# Tuning a nanobody against a DUF1330 protein

The starting design is a 123-residue nanobody modelled against a DUF1330 domain-containing protein from Pseudomonadota. Every structure and binding effect described here comes from computation, not measurement.

Target: MHLIEILLPLRDADGEAFPAEYYDDLAQHLTDKFGGVTSFLRAPAEGRWHGGGATQREDIAVMEVMARSFDREWWAALKNELTAKFRQEELIVRCQMVELL

Starting nanobody: QVQLQESGGGLVQAGGSLRLSCAASGRTSDINAMGWFRQAPGKEREFVTAISVITGITNYADSVKGRFTISRDNAKNTAYLQMNSLKPEDTAVYYCAGSDRLDVDDEKDYDYWGQGTQVTVSS

Here is the predicted structure of the unmutated complex.
Amino acid sequence: MHLIEILLPLRDADGEAFPAEYYDDLAQHLTDKFGGVTSFLRAPAEGRWHGGGATQREDIAVMEVMARSFDREWWAALKNELTAKFRQEELIVRCQMVELL
Amino acid sequence: QVQLQESGGGLVQAGGSLRLSCAASGRTSDINAMGWFRQAPGKEREFVTAISVITGITNYADSVKGRFTISRDNAKNTAYLQMNSLKPEDTAVYYCAGSDRLDVDDEKDYDYWGQGTQVTVSS
Repeated sequence: MHLIEILLPLRDADGEAFPAEYYDDLAQHLTDKFGGVTSFLRAPAEGRWHGGGATQREDIAVMEVMARSFDREWWAALKNELTAKFRQEELIVRCQMVELL
Repeated sequence: QVQLQESGGGLVQAGGSLRLSCAASGRTSDINAMGWFRQAPGKEREFVTAISVITGITNYADSVKGRFTISRDNAKNTAYLQMNSLKPEDTAVYYCAGSDRLDVDDEKDYDYWGQGTQVTVSS
């Protein structure tokens, strides 16, 4: 099994929230294609409080997909489309092998 | 087993507008991009436009930019092609196409095809 994570910003460079349908449409399509998606808010792991006082890292949504196979070309194309849609330099999409017990 | 059904073709005068629809049915989760192609008599089928079902990102052939707009209603699994400022050169059979791939602008990237709908633009 593959665990795929898609890290999405909640706000653009001007601090404006992206439309909710960006996330809802993506989640619905991933659910239809892979049978389910888990989405949650994640703060980036860093020493924000300790050293810098930065708290804005709560602007990350994470979508997780479990898949039997990993089509690299398909996921790379999706990453590129999401990068453009969310006006990013590069989105993080990562994949790891997991075992289901 | 994906089926695509076009509608909305017809006869229109130059400068006029038409709106084409393409309804997808069956295993629609296999469709990640929907596109429109067209074929004039005696010519190869050519790309017109496509939309990502997932992100809504669109791509247009240079010949139709600024005149045609693709959109999609995800709830209805339907893509729309709004054609404005039509020219006689736009006369063709218009085909809806679907692909399980993304970033697709070549007809060989598409696995599912509609039967086509005739658009005729009179001068």

Residues are numbered sequentially along each chain, without an antibody numbering scheme.

The nanobody sits on a helical face of the target. In CDR1, Ser29 rests on the target's Asp32, while Asn32 hydrogen-bonds to the target's His29 and touches Trp74. In CDR2, Ser52 and Thr55 hydrogen-bond to the target's Glu81, and Ile54 lies against His29, Trp74 and Leu78. CDR3 adds Leu102, beside the target's Trp74, Ala77, Leu78 and Glu81, and a backbone hydrogen bond from Asp100 to Trp74.

Each round mutates the nanobody, starting from the best design so far and comparing against it.

## Round 1: I57V

Q: Ile57 in CDR2 leans on the target's Glu81. My budget only covers variants predicted to bind better. Does I57V qualify?

A: It doesn't; predicted binding is flat, so Ile57 stays. Valine still reaches Glu81, suggesting that isoleucine's extra carbon adds little.

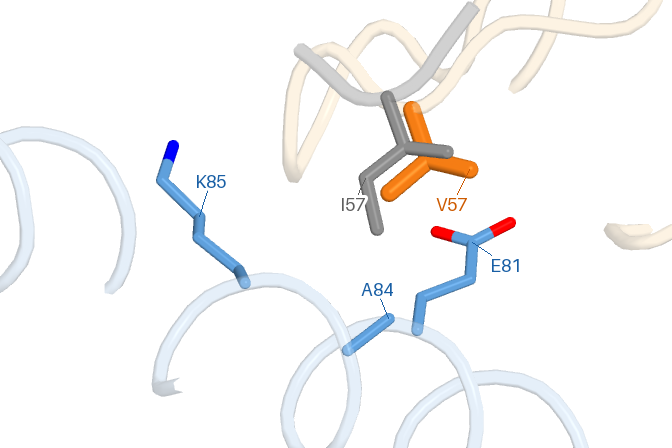
I57V beside the target's Glu81, Ala84 and Lys85, with the old side chain gray, the new one orange and target residues blue. Each close-up shows one of several predicted models, with close polar atoms joined by dashes; the text counts only contacts that most of the models share.

## Round 2: T55Y

Q: Thr55 in CDR2 hydrogen-bonds to the target's Glu81, nestles against Leu82 and Lys85, and makes a backbone hydrogen bond to Lys85. Should I prioritize T55Y?

A: No; predicted binding falls, and threonine stays. The complex cannot be modelled reliably. Tyrosine also has a hydroxyl, but its ring is probably too bulky to put that group in the same place.

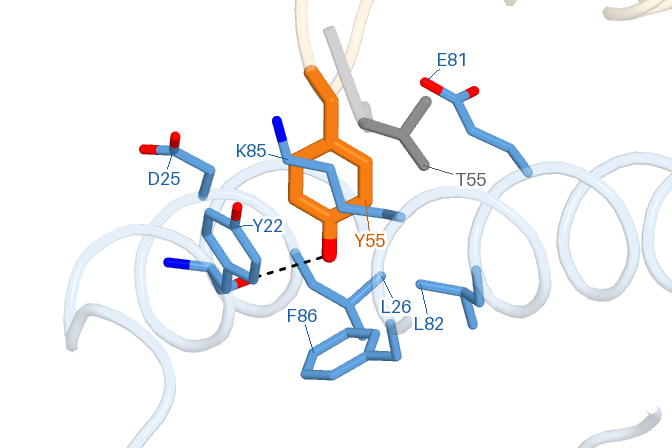
T55Y among target residues including Leu26, Glu81, Leu82 and Lys85.

## Round 3: D103G

Q: Asp103 in CDR3 only grazes the target's Glu81. Does D103G help, or is it a liability?

A: It improves predicted binding and is carried forward. Glycine also just grazes Glu81, and the nanobody's Ser29 leaves the target's Asp32. No new contact explains the gain, though removing a negative charge near Glu81 may help.

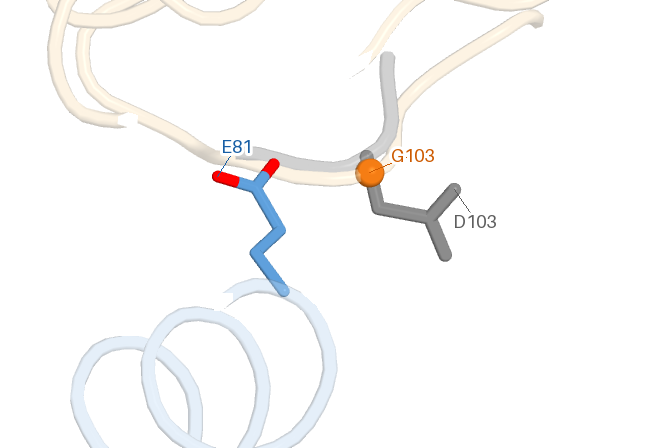
D103G beside the target's Glu81.

## Round 4: K108E

Q: Lys108 in CDR3 has no lasting contact with the target. After K108E, does the nanobody bind more or less tightly?

A: Apparently neither; computed binding looks unchanged, and lysine stays. Glutamate makes no steady contact either, so the charge reversal is probably too remote to matter.

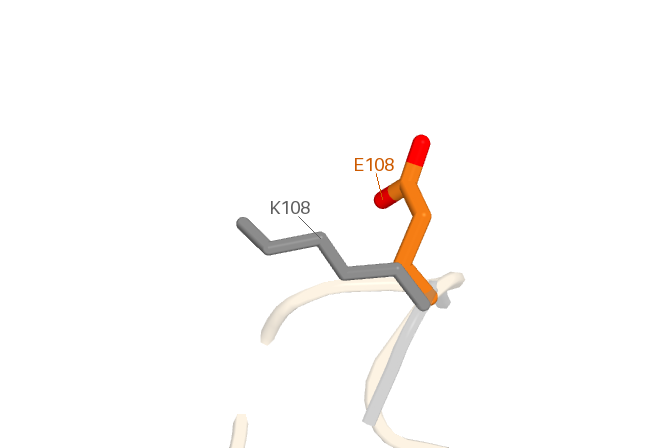
K108E, with no target residue close enough to draw.

## Round 5: D111P

Q: Asp111 in CDR3 also stays clear of the target. Can you tell me whether binding gets worse or better with D111P?

A: Most likely neither, according to the prediction, so it is not adopted here. Proline remains off the interface, and the loop seems to tolerate its rigidity.

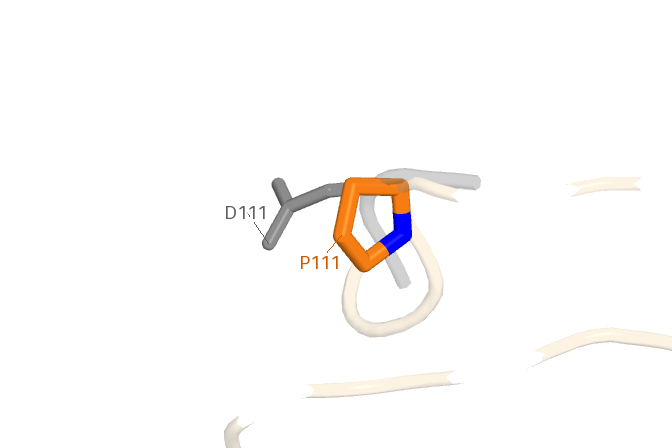
D111P, with no target residue near enough to show.

## Round 6: L102F

Q: Leu102 in CDR3 sits against the target's Trp74, Ala77, Leu78 and Glu81. Does L102F earn a place in the budget?

A: It doesn't; predicted binding goes down, and leucine stays. Phenylalanine touches the same residues. Elsewhere, the nanobody's Ser29 reaches the target's Asp32 and Lys33, and Ile54 reaches Leu26, but Asp100 loses its backbone bond to Trp74. The ring may fit less well and nudge the loops.

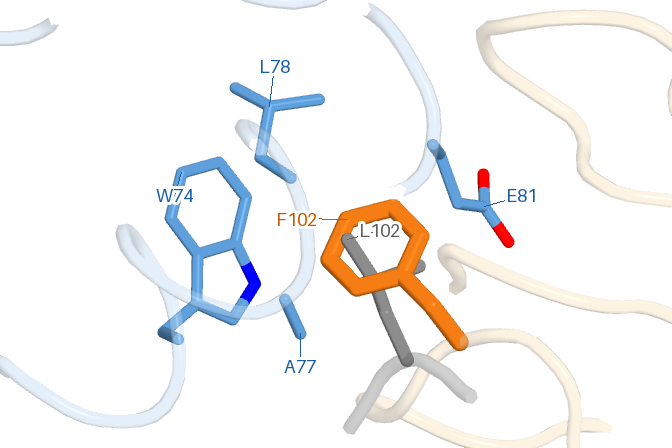
L102F against the target's Trp74, Ala77, Leu78 and Glu81.

## Round 7: N32D

Q: In the best design so far, Asn32 in CDR1 only brushes the target's Lys33 and Trp74. Should N32D be a priority?

A: Yes; predicted binding rises sharply, and the mutation is kept. Aspartate forms a salt bridge with Lys33 and both hydrogen-bonds to and rests on Trp74. Adding charge without bulk beside a lysine probably explains the gain, which comes despite the nanobody's Asp100 losing its backbone bond to Trp74.

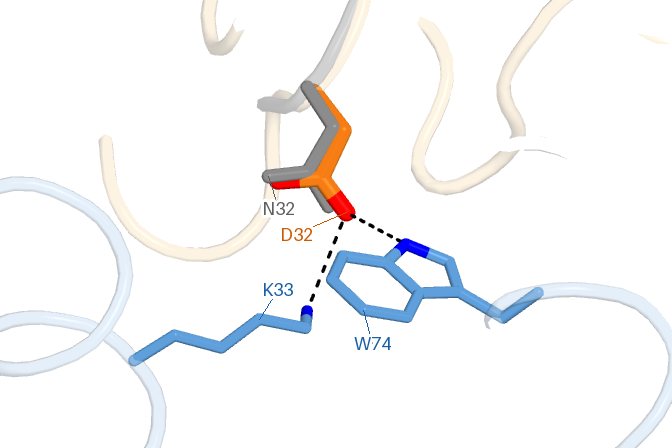
N32D beside the target's Lys33 and Trp74.

## Round 8: D109E

Q: Asp109 in CDR3 makes no steady target contact. Is D109E an asset or a liability?

A: Neither; it is predicted to be neutral, and aspartate stays. Glutamate carries the same charge a little farther out and still finds no partner on the target.

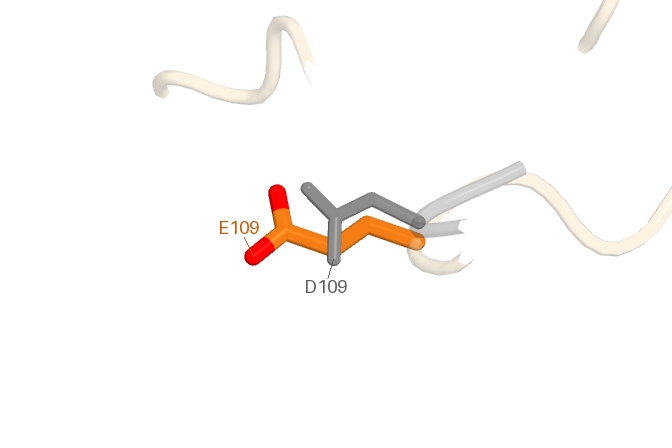
D109E, with no target residue within drawing range.

## Round 9: D32W/L102F/G103N

Q: The nanobody's Asp32 bonds to the target's Lys33 and Trp74, Leu102 covers Trp74, Ala77, Leu78 and Glu81, and Gly103 skims Glu81. Is binding tighter or looser after D32W/L102F/G103N?

A: Looser, the prediction suggests, so none is kept. Trp32 lies against the target's His29, Leu30, Lys33 and Trp74 but gives up the salt bridge and hydrogen bond. Phe102 and Asn103 keep their predecessors' contacts, while Ile54 slips from the target's Trp74 and Leu78 toward Leu26. L102F is already unfavorable alone, and the other mutations' shares cannot be separated.

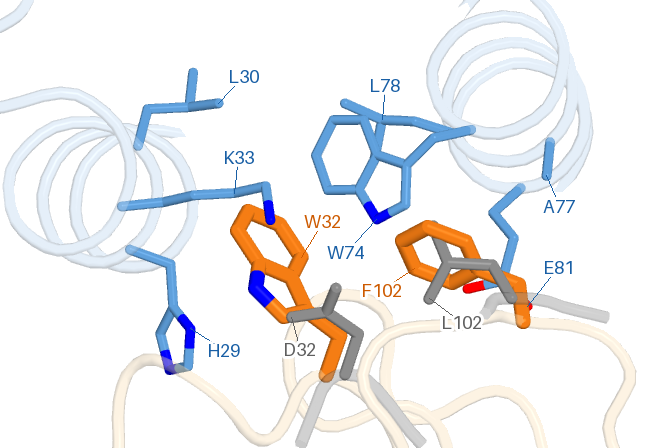
D32W and L102F among target residues including His29, Lys33, Trp74 and Leu78.

## Round 10: S52D

Q: Ser52 in CDR2 hydrogen-bonds to the target's Glu81. Does binding get worse or better with S52D?

A: Much worse, by the prediction, so serine stays. Aspartate presses a negative charge against Glu81 where there was a hydrogen bond, and repulsion is the likely cost. The nanobody's Gly103 gains a backbone bond to Glu81, while Ile57 loses touch with the target's Lys85.

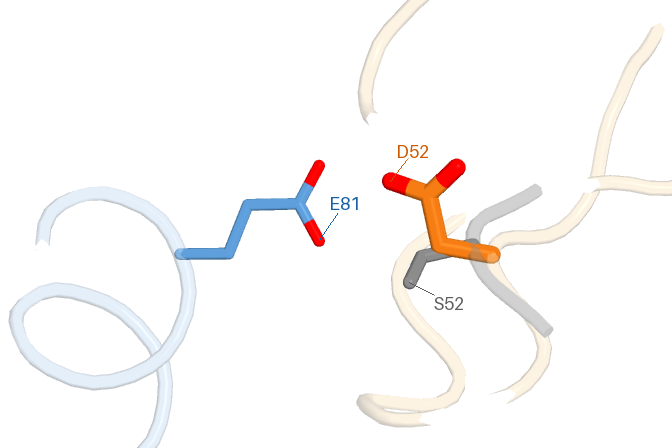
S52D beside the target's Glu81.

## Round 11: Y110F

Q: Tyr110 in CDR3 has no consistent contact with the target. On a budget reserved for improvements, does Y110F qualify?

A: It doesn't; modelled binding is flat, and tyrosine stays. Phenylalanine is likewise off the interface, so the missing hydroxyl apparently matters little.

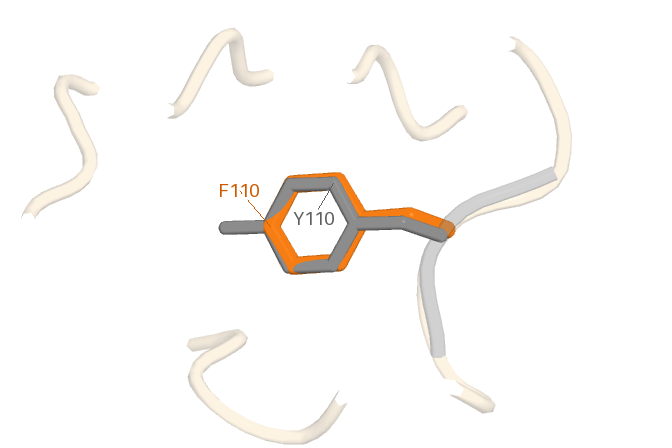
Y110F, with no target residue close enough to appear.

## Round 12: T55E

Q: Thr55 hydrogen-bonds to the target's Glu81, touches Leu82 and holds Lys85 through a backbone bond. Should I move T55E up the queue?

A: No; predicted binding falls steeply, and threonine stays. No trustworthy bound arrangement emerges. Glutamate might pair with Lys85, but it probably crowds the site and repels Glu81.

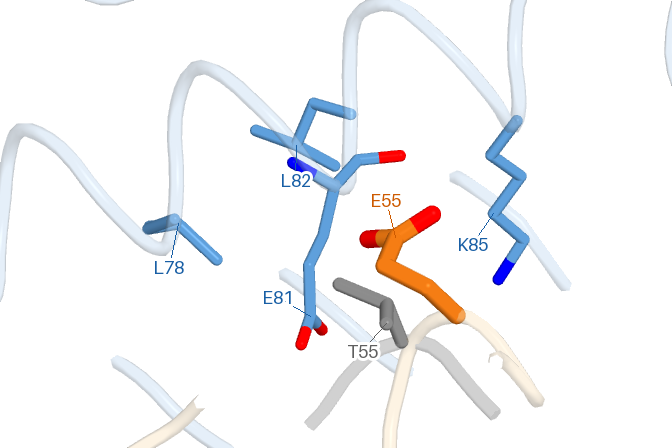
T55E near the target's Leu78, Glu81, Leu82 and Lys85.

## Round 13: T55A

Q: Thr55 offers a hydroxyl to the target's Glu81 and packing to Leu82. Does trimming it with T55A help or hurt?

A: It is predicted to be a serious liability and is dropped. Alanine touches Glu81 and Lys85 and keeps the backbone bond, but loses the Glu81 hydrogen bond and the Leu82 contact. The nanobody's Asn74 gains a hydrogen bond to the target's Asp25, while Leu102 leaves the target's Trp74. Taken with tyrosine and glutamate, this suggests the site needs both threonine's compact shape and its hydroxyl.

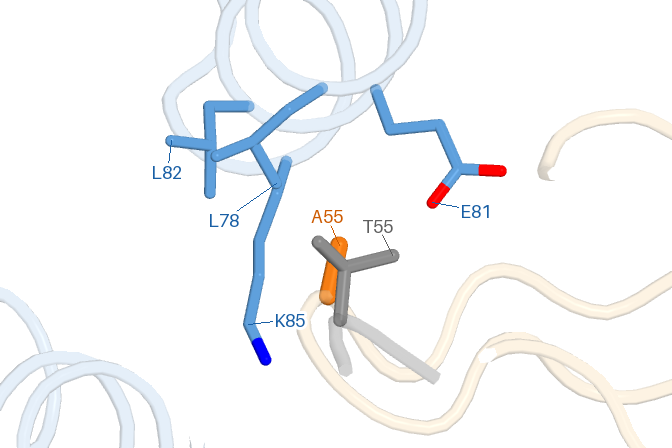
T55A near the target's Leu78, Glu81, Leu82 and Lys85.

## Round 14: S52E

Q: Ser52 offers its hydroxyl to the target's Glu81. After S52E, does the nanobody hold on more or less firmly?

A: Far less firmly, the computation suggests, so serine stays. The nanobody has no dependable modelled position. As with aspartate, an acid facing Glu81 is the likely problem.

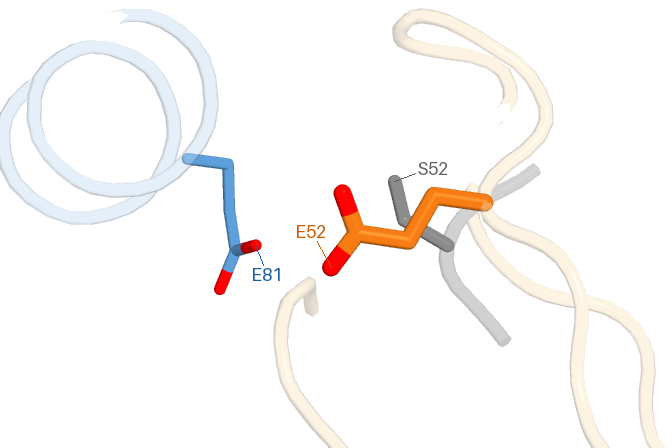
S52E beside the target's Glu81.

## Round 15: V53L/R101K/D111P

Q: Val53 in CDR2 just brushes the target's His29, while Arg101 and Asp111 in CDR3 make no steady contact. Is binding worse or better with V53L/R101K/D111P?

A: Better, according to the prediction, and all three are carried forward. Leu53 still only brushes His29, and Lys101 and Pro111 stay off the interface. The nanobody's framework Arg72 comes near the target's Lys85, a pairing of like charges. The contacts don't explain the gain, and no single mutation can be credited; D111P alone looks neutral in round 5.

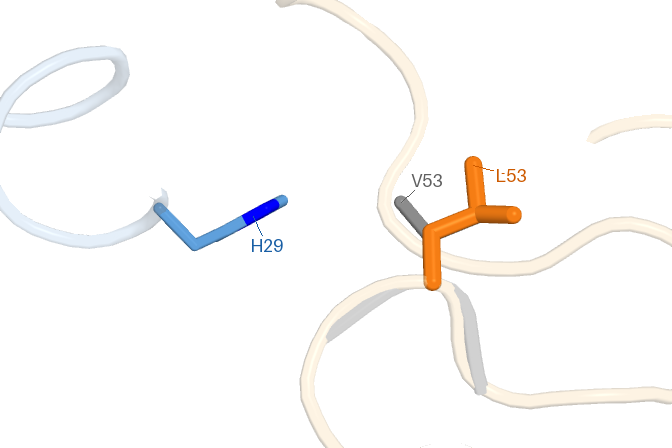
V53L beside the target's His29.

## Round 16: I57R

Q: Ile57 now lies against the target's Glu81 and Lys85. Is I57R worth the budget?

A: It isn't; predicted binding goes down, and isoleucine stays. Arginine touches Glu81 without forming a salt bridge and loses Lys85. Since valine is tolerated, the trouble may be a long, positive side chain next to that lysine.

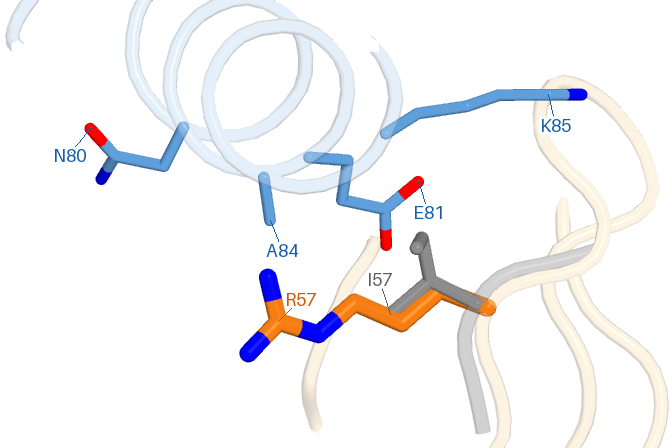
I57R near the target's Asn80, Glu81, Ala84 and Lys85.

## Round 17: I31F/D32A/I54V

Q: The nanobody's Ile31 skims the target's His29, Asp32 bonds to His29, Lys33 and Trp74, and Ile54 rests on His29, Trp74 and Leu78. Should I prioritize I31F/D32A/I54V?

A: No; predicted binding drops sharply, and none is kept. Phe31 still only skims His29, Ala32 loses the salt bridge and hydrogen bonds, and Val54 no longer reaches Trp74. Given round 7, losing aspartate is a plausible cause, though it is not isolated here.

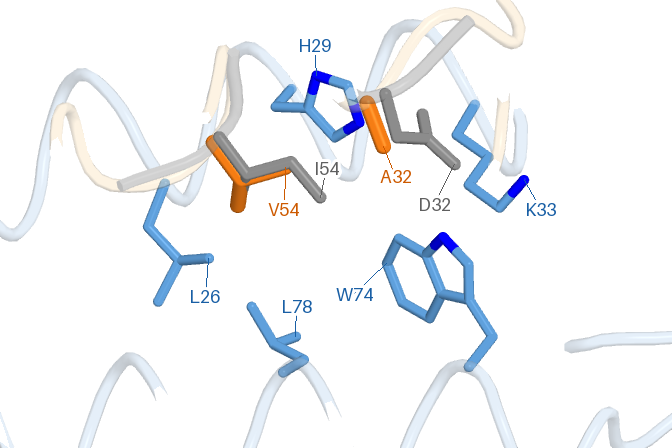
D32A and I54V near the target's Leu26, His29, Lys33, Trp74 and Leu78.

## Round 18: D32N/I54L/L102V

Q: The nanobody's Asp32 pairs with the target's Lys33, Ile54 meets His29, Trp74 and Leu78, and Leu102 meets Ala77, Leu78 and Glu81. Is D32N/I54L/L102V an improvement or a liability?

A: A major predicted liability, so it is set aside. The model settles on no reliable complex. Undoing N32D removes the charge that pairs with Lys33, and reshaping two hydrophobic side chains may add to the cost.

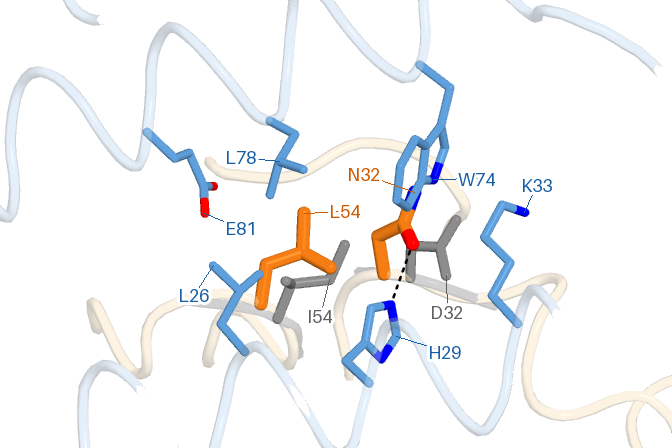
D32N and I54L among target residues including His29, Lys33, Trp74 and Leu78.

## Round 19: L102V

Q: Leu102 sits on the target's Ala77, Leu78 and Glu81. With L102V alone, is binding stronger or weaker?

A: Weaker, the prediction suggests, so leucine stays. Valine keeps Ala77 and Glu81 but falls short of Leu78. Phenylalanine also fares worse, so leucine's size and shape seem to suit this spot. The drop is smaller than in round 18, implying that D32N, I54L or both contribute there.

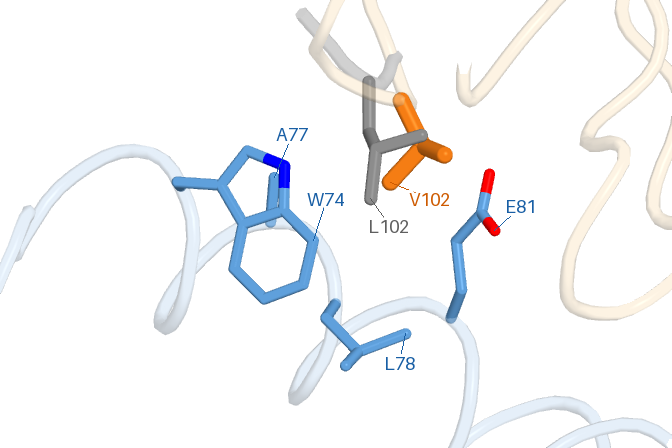
L102V near the target's Trp74, Ala77, Leu78 and Glu81.

## What this target wants

The best design overall comes from round 15 and carries N32D/V53L/R101K/D103G/D111P. It is predicted to bind far better than the start, with a confidently modelled interface.

Final nanobody: QVQLQESGGGLVQAGGSLRLSCAASGRTSDIDAMGWFRQAPGKEREFVTAISLITGITNYADSVKGRFTISRDNAKNTAYLQMNSLKPEDTAVYYCAGSDKLGVDDEKDYPYWGQGTQVTVSS

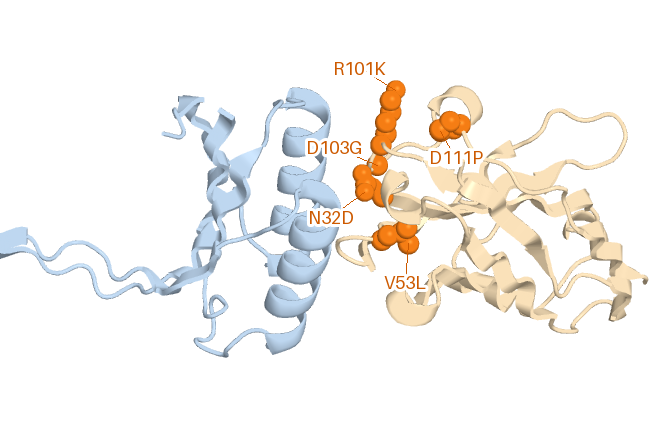
The final complex, with the target pale blue, the nanobody pale orange and the side chains that differ from the start as orange spheres.

The predictions favor aspartate at nanobody position 32, where it forms a salt bridge with the target's Lys33 and hydrogen-bonds to His29 and Trp74. They also favor small hydroxyl side chains, Ser52 and Thr55, facing the target's Glu81, and glycine over aspartate at nearby position 103.

Around the target's Leu78, they favor medium-sized aliphatic side chains: Leu102 and probably Ile54, although position 54 is never varied alone. Position 57 accepts isoleucine or valine, and the single mutations tried at 108 to 111 make little predicted difference.

The predictions argue against acids at 52 or 55, tyrosine or alanine at 55, arginine at 57, and either enlarging or shrinking Leu102.